# Nanobody substitutions against a DUF4143 domain

The target is a bacterial DUF4143 domain-containing protein, or possibly one domain of it. Its binding site is a largely hydrophobic surface of strands, bordered by helices, an N-terminal loop and the C-terminal tail.

Target sequence: MRNRSGFIVGIEVKASATVTTADFKGLHKLAAACKSRFSIGLVLYDHDKIIPFGDRLYAAPVSAIWH

Starting nanobody, 123 residues: QVQLQESGGGLVQAGGSLRLSCTTSGLTSGLIAVSWFRQAPGEEREFVGAIIKVIDRTDYADSVKGRFTISRDNAKNTFYLQMNSLKTEDTAVYYCAAIRLPGYTGFYEPDYWGQGTQVTVSS

In silico complex, binder last:
Amino acid sequence: MRNRSGFIVGIEVKASATVTTADFKGLHKLAAACKSRFSIGLVLYDHDKIIPFGDRLYAAPVSAIWH
Amino acid sequence: QVQLQESGGGLVQAGGSLRLSCTTSGLTSGLIAVSWFRQAPGEEREFVGAIIKVIDRTDYADSVKGRFTISRDNAKNTFYLQMNSLKTEDTAVYYCAAIRLPGYTGFYEPDYWGQGTQVTVSS
């Protein structure tokens, strides 16, 4: 039987107000290795917007951890 | 001083509903996600669902999708698991668990866990 025994979040921290698709390359590779246990990948950056970058990948404000 | 406390478990008939609460303390900063797991006797602990707080998104195991809903009350630092249409196979100890902000890039699993609350679904 398949059980989903894990919950994994990939995180990249970027000291910049801009993100590009290149910033997610490491998270893509790690997500593939984790398969079904992977939930979401985040680039935490220095800006105010949450921006989707494809399936289950987001740029999110580092300030959002204070909410 | 990080603490997670589950509450709201109990005995309920199949088809019924329960709402579990997970109250967090010492996690006012750096909280990335809160997740729910469950473990039935003799089985491995399994993922039920999670809320990724920083983007306000939820993720659910296929076995509970459409029946269980995770929400939060920001003012109370409390996360809820609303369980509807309960089945006897939902009988388990339910745990909440949390991921805090890491210091660097990586993969993160929950590293703070509550003590669990029993849910028993009778037929």

Numbering runs sequentially along each chain and follows no antibody scheme. All structures and outcomes here come from prediction, and no affinity is measured. Each round modifies the incumbent, the best design so far, and is compared with it.

## Round 1: T105V

Binder Thr105, in CDR3, hydrogen-bonds to target Glu12 and lies against it. Valine leaves predicted binding about the same, so the starting design stays. Val105 loses the hydrogen bond but touches target Glu12 and Val13, plausibly an even trade.

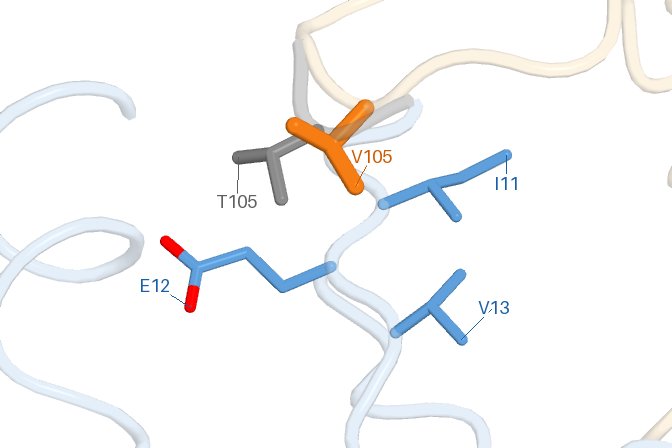
T105V beside target Ile11, Glu12 and Val13, with the old side chain gray, the new one orange and target residues blue. Here and below, any dashes link polar atoms that lie close in one sampled model; the text follows the consensus of the predictions, so the two can differ.

## Round 2: L31F + A50M

In the binder, CDR1 Leu31 grazes target Ile65, and CDR2 Ala50 rests on target Phe7. The pair makes no clear difference to predicted binding and is dropped. Phe31 takes over binder Gly30's backbone hydrogen bond to Ile65. Met50 reaches target Val9, while binder positions 33, 35 and 50 lose Phe7. Contacts seem to be rearranged with no net gain.

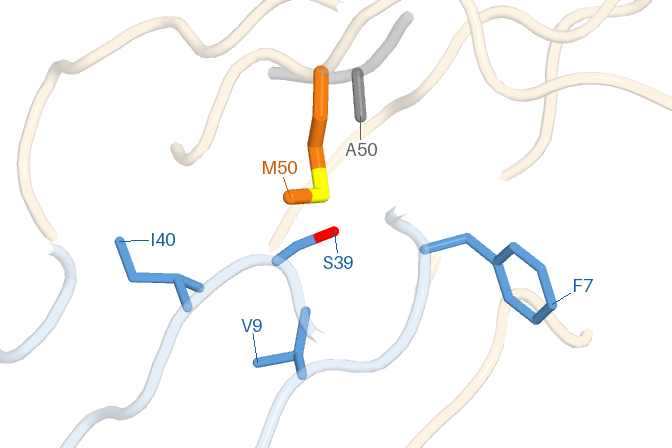
A50M with target Phe7, Val9, Ser39 and Ile40.

## Round 3: R57L

Binder Arg57, in CDR2, makes only marginal contact with target Tyr58. Predicted binding holds level with leucine, and arginine stays. Leu57 settles against the tyrosine ring, apparently too small a gain to matter.

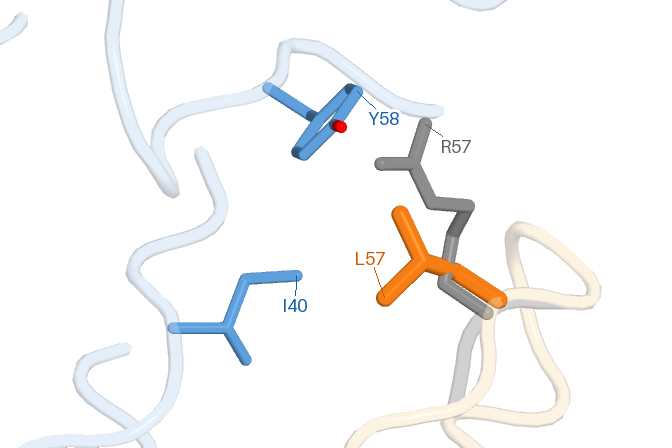
R57L near target Ile40 and Tyr58.

## Round 4: Y108A

Binder Tyr108, in CDR3, forms a backbone hydrogen bond with target Val9 and leans on target Ile11. The alanine variant is predicted to bind about as well and is not kept. The ring contact goes, the backbone bond survives, and binder Lys53 gains a bond to target Ala64's backbone. The main chain probably matters more here than the ring.

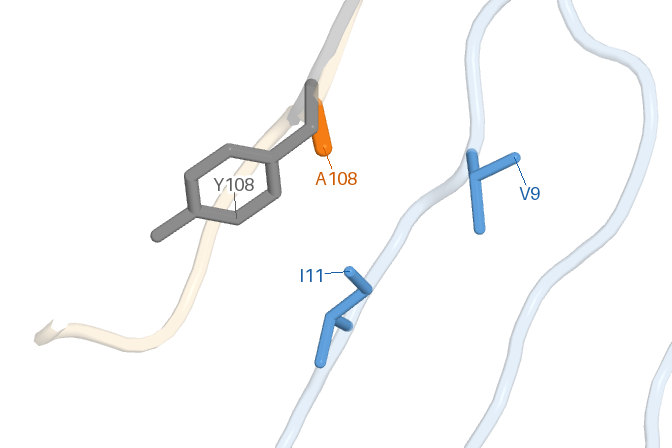
Y108A beside target Val9 and Ile11.

## Round 5: T28M

Binder Thr28, in CDR1, just brushes target Trp66. Methionine brings no appreciable change in predicted binding, and the incumbent stands. Met28 finds no lasting contact, suggesting a peripheral position.

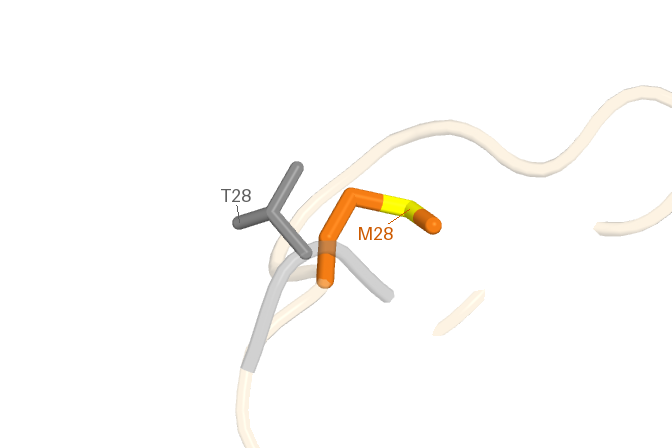
T28M, with no target residue close enough to draw.

## Round 6: F107P

Binder Phe107, in CDR3, contacts target Ile8, Gly10, Leu30 and Cys34. With proline, the design is predicted to bind more tightly and becomes the incumbent. Pro107 touches only Leu30, so added contact cannot explain the gain. Proline restricts backbone rotation and may steady the neighboring binder residues 106 and 108, which pair with the target strand.

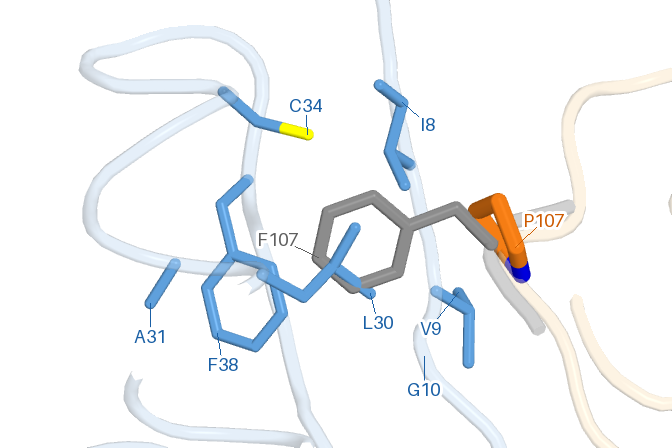
F107P among target Ile8, Gly10, Leu30, Cys34 and their neighbors.

## Round 7: I52M + G106W

Binder Ile52, in CDR2, sits against target Phe7 and Ile40, while CDR3 Gly106 makes a backbone hydrogen bond with target Ile11. This combination is predicted to bind more weakly and is discarded. Met52 keeps both partners, and Trp106 bonds to the Ile11 backbone and reaches target Leu30. However, binder Thr105 loses its hold on target Glu12 and Val13. Tryptophan may displace the loop, though neither substitution is isolated.

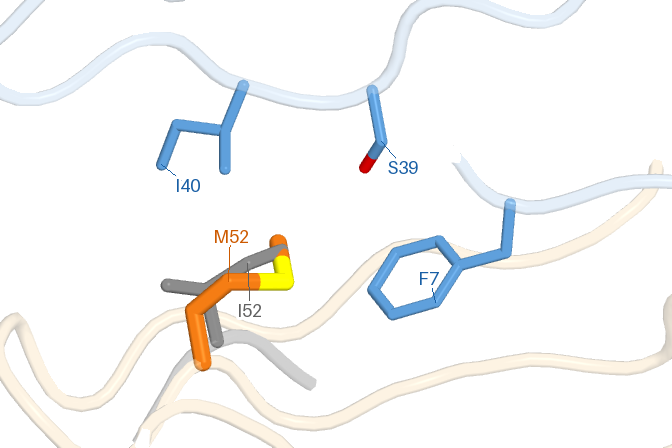
I52M with target Phe7, Ser39 and Ile40.

## Round 8: I55A

Binder Ile55, in CDR2, touches target Ile40, Leu42, Ile50 and Tyr58. Alanine is predicted to bind more tightly and joins Pro107 in the incumbent. Ala55 retains only Leu42, but binder Arg57 now meets Ile40, and binder Lys53 bonds to the backbones of target Ala64 and Ile65. The smaller side chain may let the whole loop seat better.

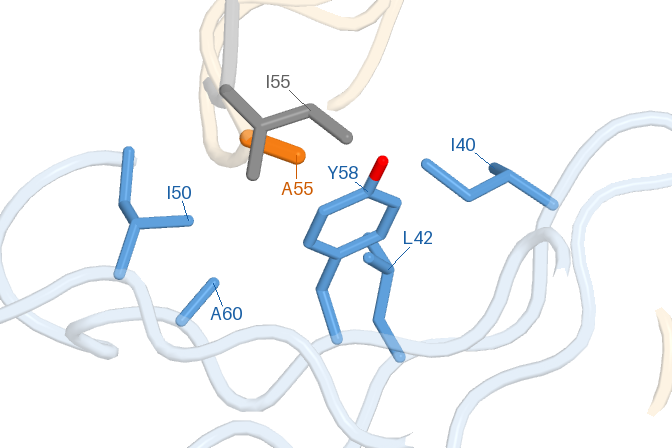
I55A facing target Ile40, Leu42, Ile50, Tyr58 and Ala60.

## Round 9: P102V + Y104R

Neither Pro102 nor Tyr104, both in the binder's CDR3, holds a persistent target contact in the incumbent. Tighter binding is predicted for the pair, and both substitutions carry forward. The new residues also lack stable contacts, although binder Lys53 regains a bond to target His67's backbone. An indirect effect on loop shape is possible, but the contacts give no clear explanation, and neither substitution can be credited alone.

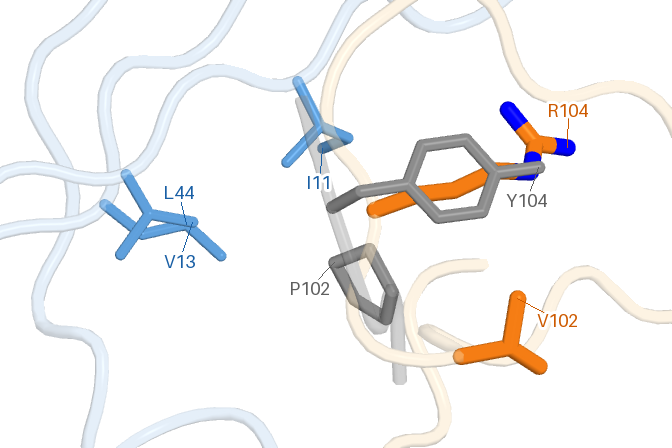
P102V + Y104R, with target Ile11, Val13 and Leu44.

## Round 10: Y108A

In the updated incumbent, binder Tyr108 still bonds to target Val9's backbone and covers target Ile11. Predicted binding is again essentially unchanged by alanine, and tyrosine stays. The backbone bond persists. Binder Leu101 picks up Ile11 and Thr105 picks up target Val13, perhaps compensating for the ring, while binder Ile52 loses target Phe7.

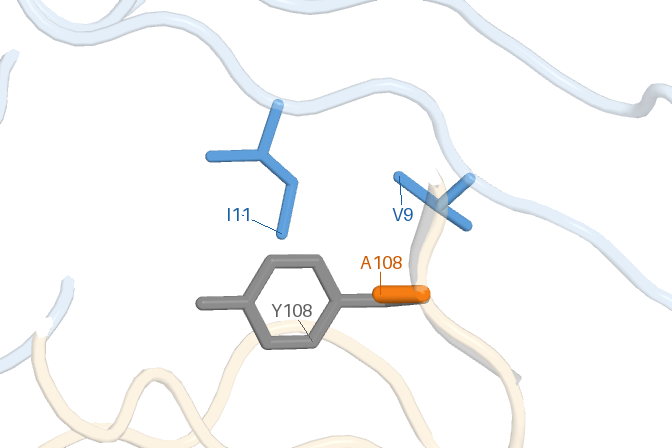
Y108A next to target Val9 and Ile11.

## Round 11: S35E

Binder Ser35, in CDR1, lies against target Phe7. The glutamate variant is predicted to bind far more weakly and is rejected. Glu35 still touches Phe7, but binder Ala33 loses that ring, framework Phe37 loses target Gly6, and framework Phe47 loses its backbone bond to target Arg4. New contacts, including a salt bridge from binder Asp59 to target Arg56, do not make up the loss. A longer, charged side chain probably disrupts the snug enclosure around Phe7.

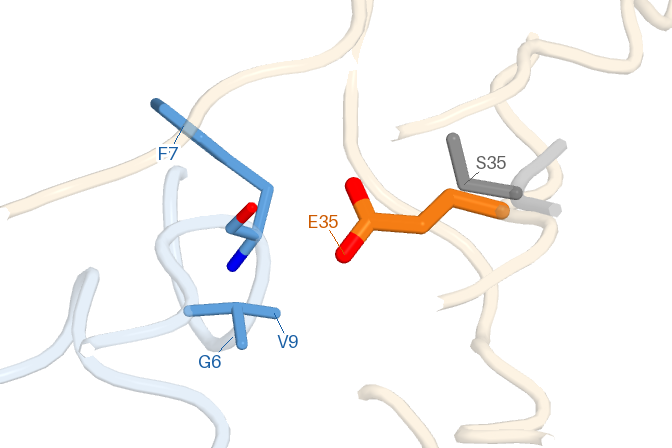
S35E beside target Gly6, Phe7 and Val9.

## Round 12: A50R + A55S

Two CDR2 alanines of the binder change: Ala50 touches target Phe7, and Ala55 touches target Leu42. Much weaker binding is predicted, so both alanines stay. The complex has no reliable modelled arrangement from which to read new contacts. Since methionine at 50 is tolerated in round 2, buried charge is a likelier culprit than size alone, though the polar Ser55 may contribute.

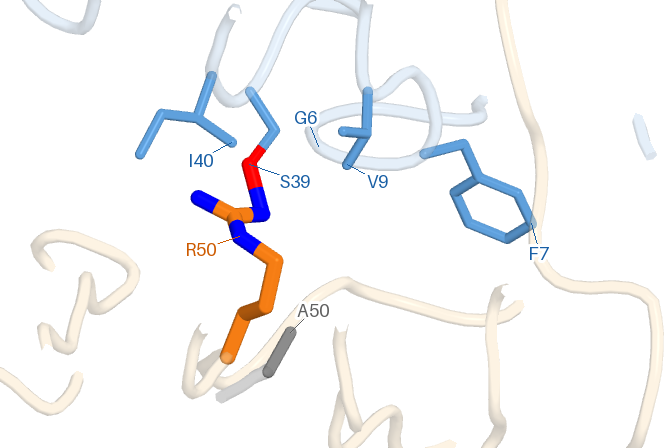
A50R with target Gly6, Phe7, Val9, Ser39 and Ile40.

## Round 13: S29L

Binder Ser29, in CDR1, rests against target Trp66. Leucine is predicted to bind about equally well and is not adopted. Leu29 meets the same tryptophan, while binder Lys53 loses its bond to target His67. Extra hydrophobic surface seems to offer little at this edge.

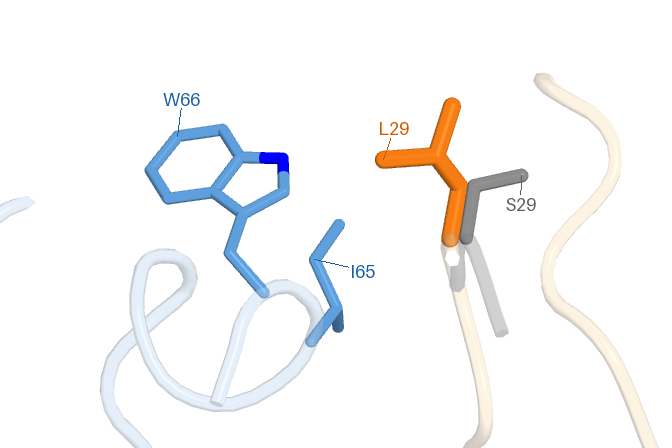
S29L near target Ile65 and Trp66.

## Round 14: G106T + P107W

Binder Gly106 bonds to the backbone of target Ile11, and Pro107 contacts target Leu30. Replacing both gives a design predicted to bind more weakly, and the incumbent remains. Thr106 preserves the bond and Trp107 adds target Ile8, but binder Thr105 slips off target Glu12. Either substitution could disturb the loop's shape.

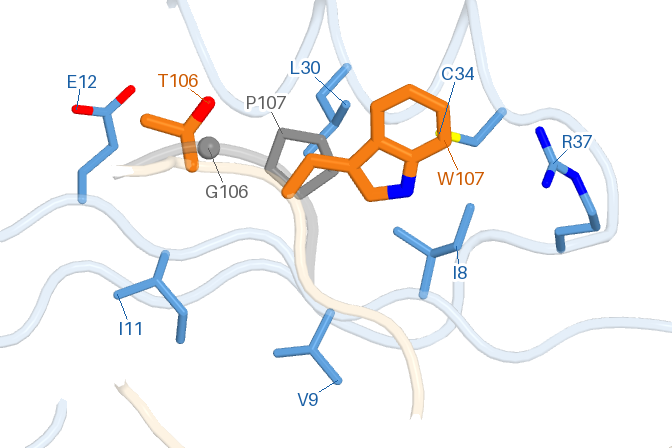
G106T + P107W among target Ile8, Ile11, Glu12, Leu30 and nearby residues.

## Round 15: T105I

Binder Thr105 lies against target Glu12. Isoleucine is predicted to bind more weakly, so threonine stays. Ile105 touches the same glutamate, leaving the loss unexplained by contacts. Valine, tolerated in the starting design, matches threonine in size, so the extra bulk or the altered loop may be responsible.

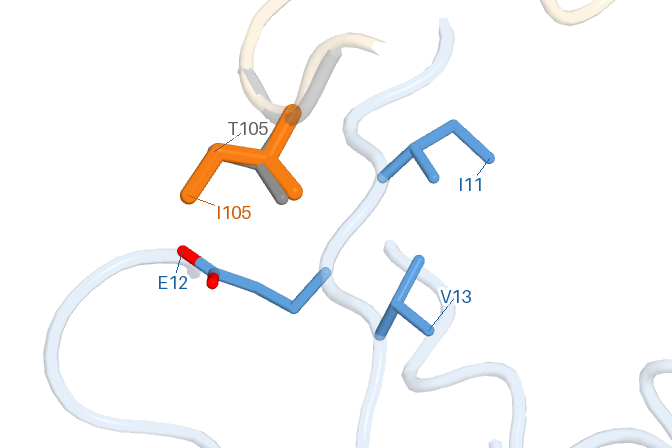
T105I beside target Ile11, Glu12 and Val13.

## Round 16: P107W

Binder Pro107, which touches target Leu30, now changes alone. The prediction is for weaker binding, and proline is retained. Trp107 contacts Leu30 and target Ile8, while binder Glu109 loses Ile8. Tryptophan is thus costly even without Thr106, consistent with proline's shape mattering more than aromatic surface.

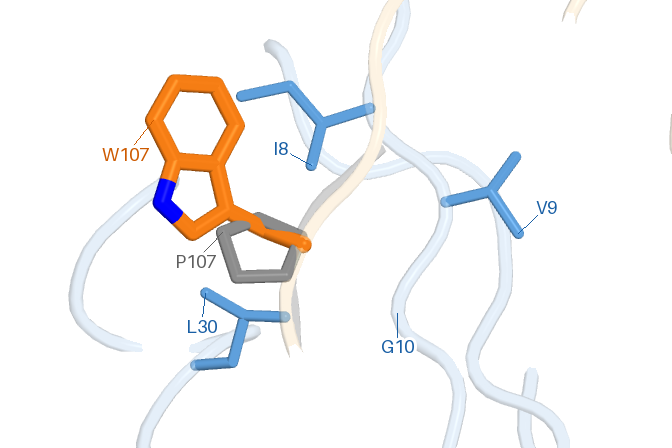
P107W with target Ile8, Val9, Gly10 and Leu30.

## Round 17: I52V + P107R

Binder Ile52 contacts target Phe7 and Ile40, and Pro107 contacts target Leu30. Together, valine and arginine are predicted to bind more weakly and are set aside. Val52 keeps both partners. Arg107 touches Leu30 and target Ile8 but brings its positive charge near target Arg37, and binder Lys53 loses its bond to target His67. Repulsion and the missing proline are plausible causes, although Val52 may share the cost.

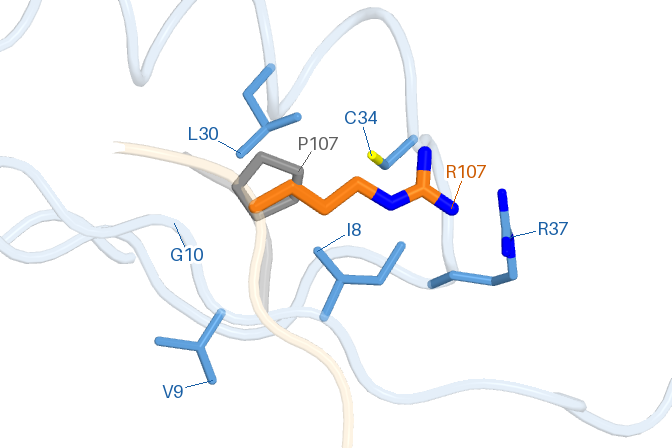
P107R among target Ile8, Leu30, Cys34, Arg37 and their neighbors.

## The resulting design

The best design is the round 9 incumbent, I55A + P102V + Y104R + F107P. It is predicted to bind much more tightly than the starting nanobody, with a confidently modelled interface.

Its sequence: QVQLQESGGGLVQAGGSLRLSCTTSGLTSGLIAVSWFRQAPGEEREFVGAIIKVADRTDYADSVKGRFTISRDNAKNTFYLQMNSLKTEDTAVYYCAAIRLVGRTGPYEPDYWGQGTQVTVSS

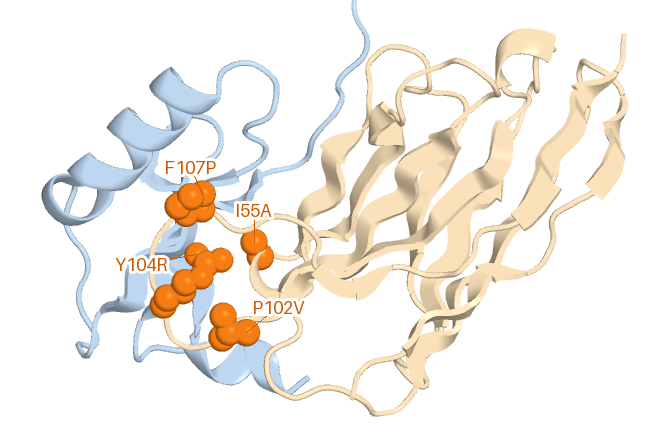
The whole complex, with the target pale blue, the binder pale orange and the side chains that differ from the start as orange spheres.

## What this target wants

The predictions favor a close, uncharged enclosure for target Phe7. The binder builds it from small Ala33, Ser35 and Ala50 and hydrophobic Phe37, Phe47, Ile52, Ile99 and Pro110. Nearby, binder Asp59 supplies a salt bridge to target Arg4.

Along the target strand, binder Gly106 and Tyr108 provide backbone bonds to Ile11 and Val9. The models prefer proline between them to the larger residues tried, and can spare the ring at 108. In CDR2 they favor alanine over isoleucine at 55, with Lys53 reaching the target's C-terminal backbone and Arg57 meeting target Ile40 and Tyr58. Binder Val102 and Arg104 are supported only as a pair.

The predictions argue against charge beside target Phe7, positive charge near target Arg37, and added bulk at binder positions 105 to 107, though some of that evidence comes from paired substitutions. Larger hydrophobic residues at binder positions 28 and 29 bring no computed benefit.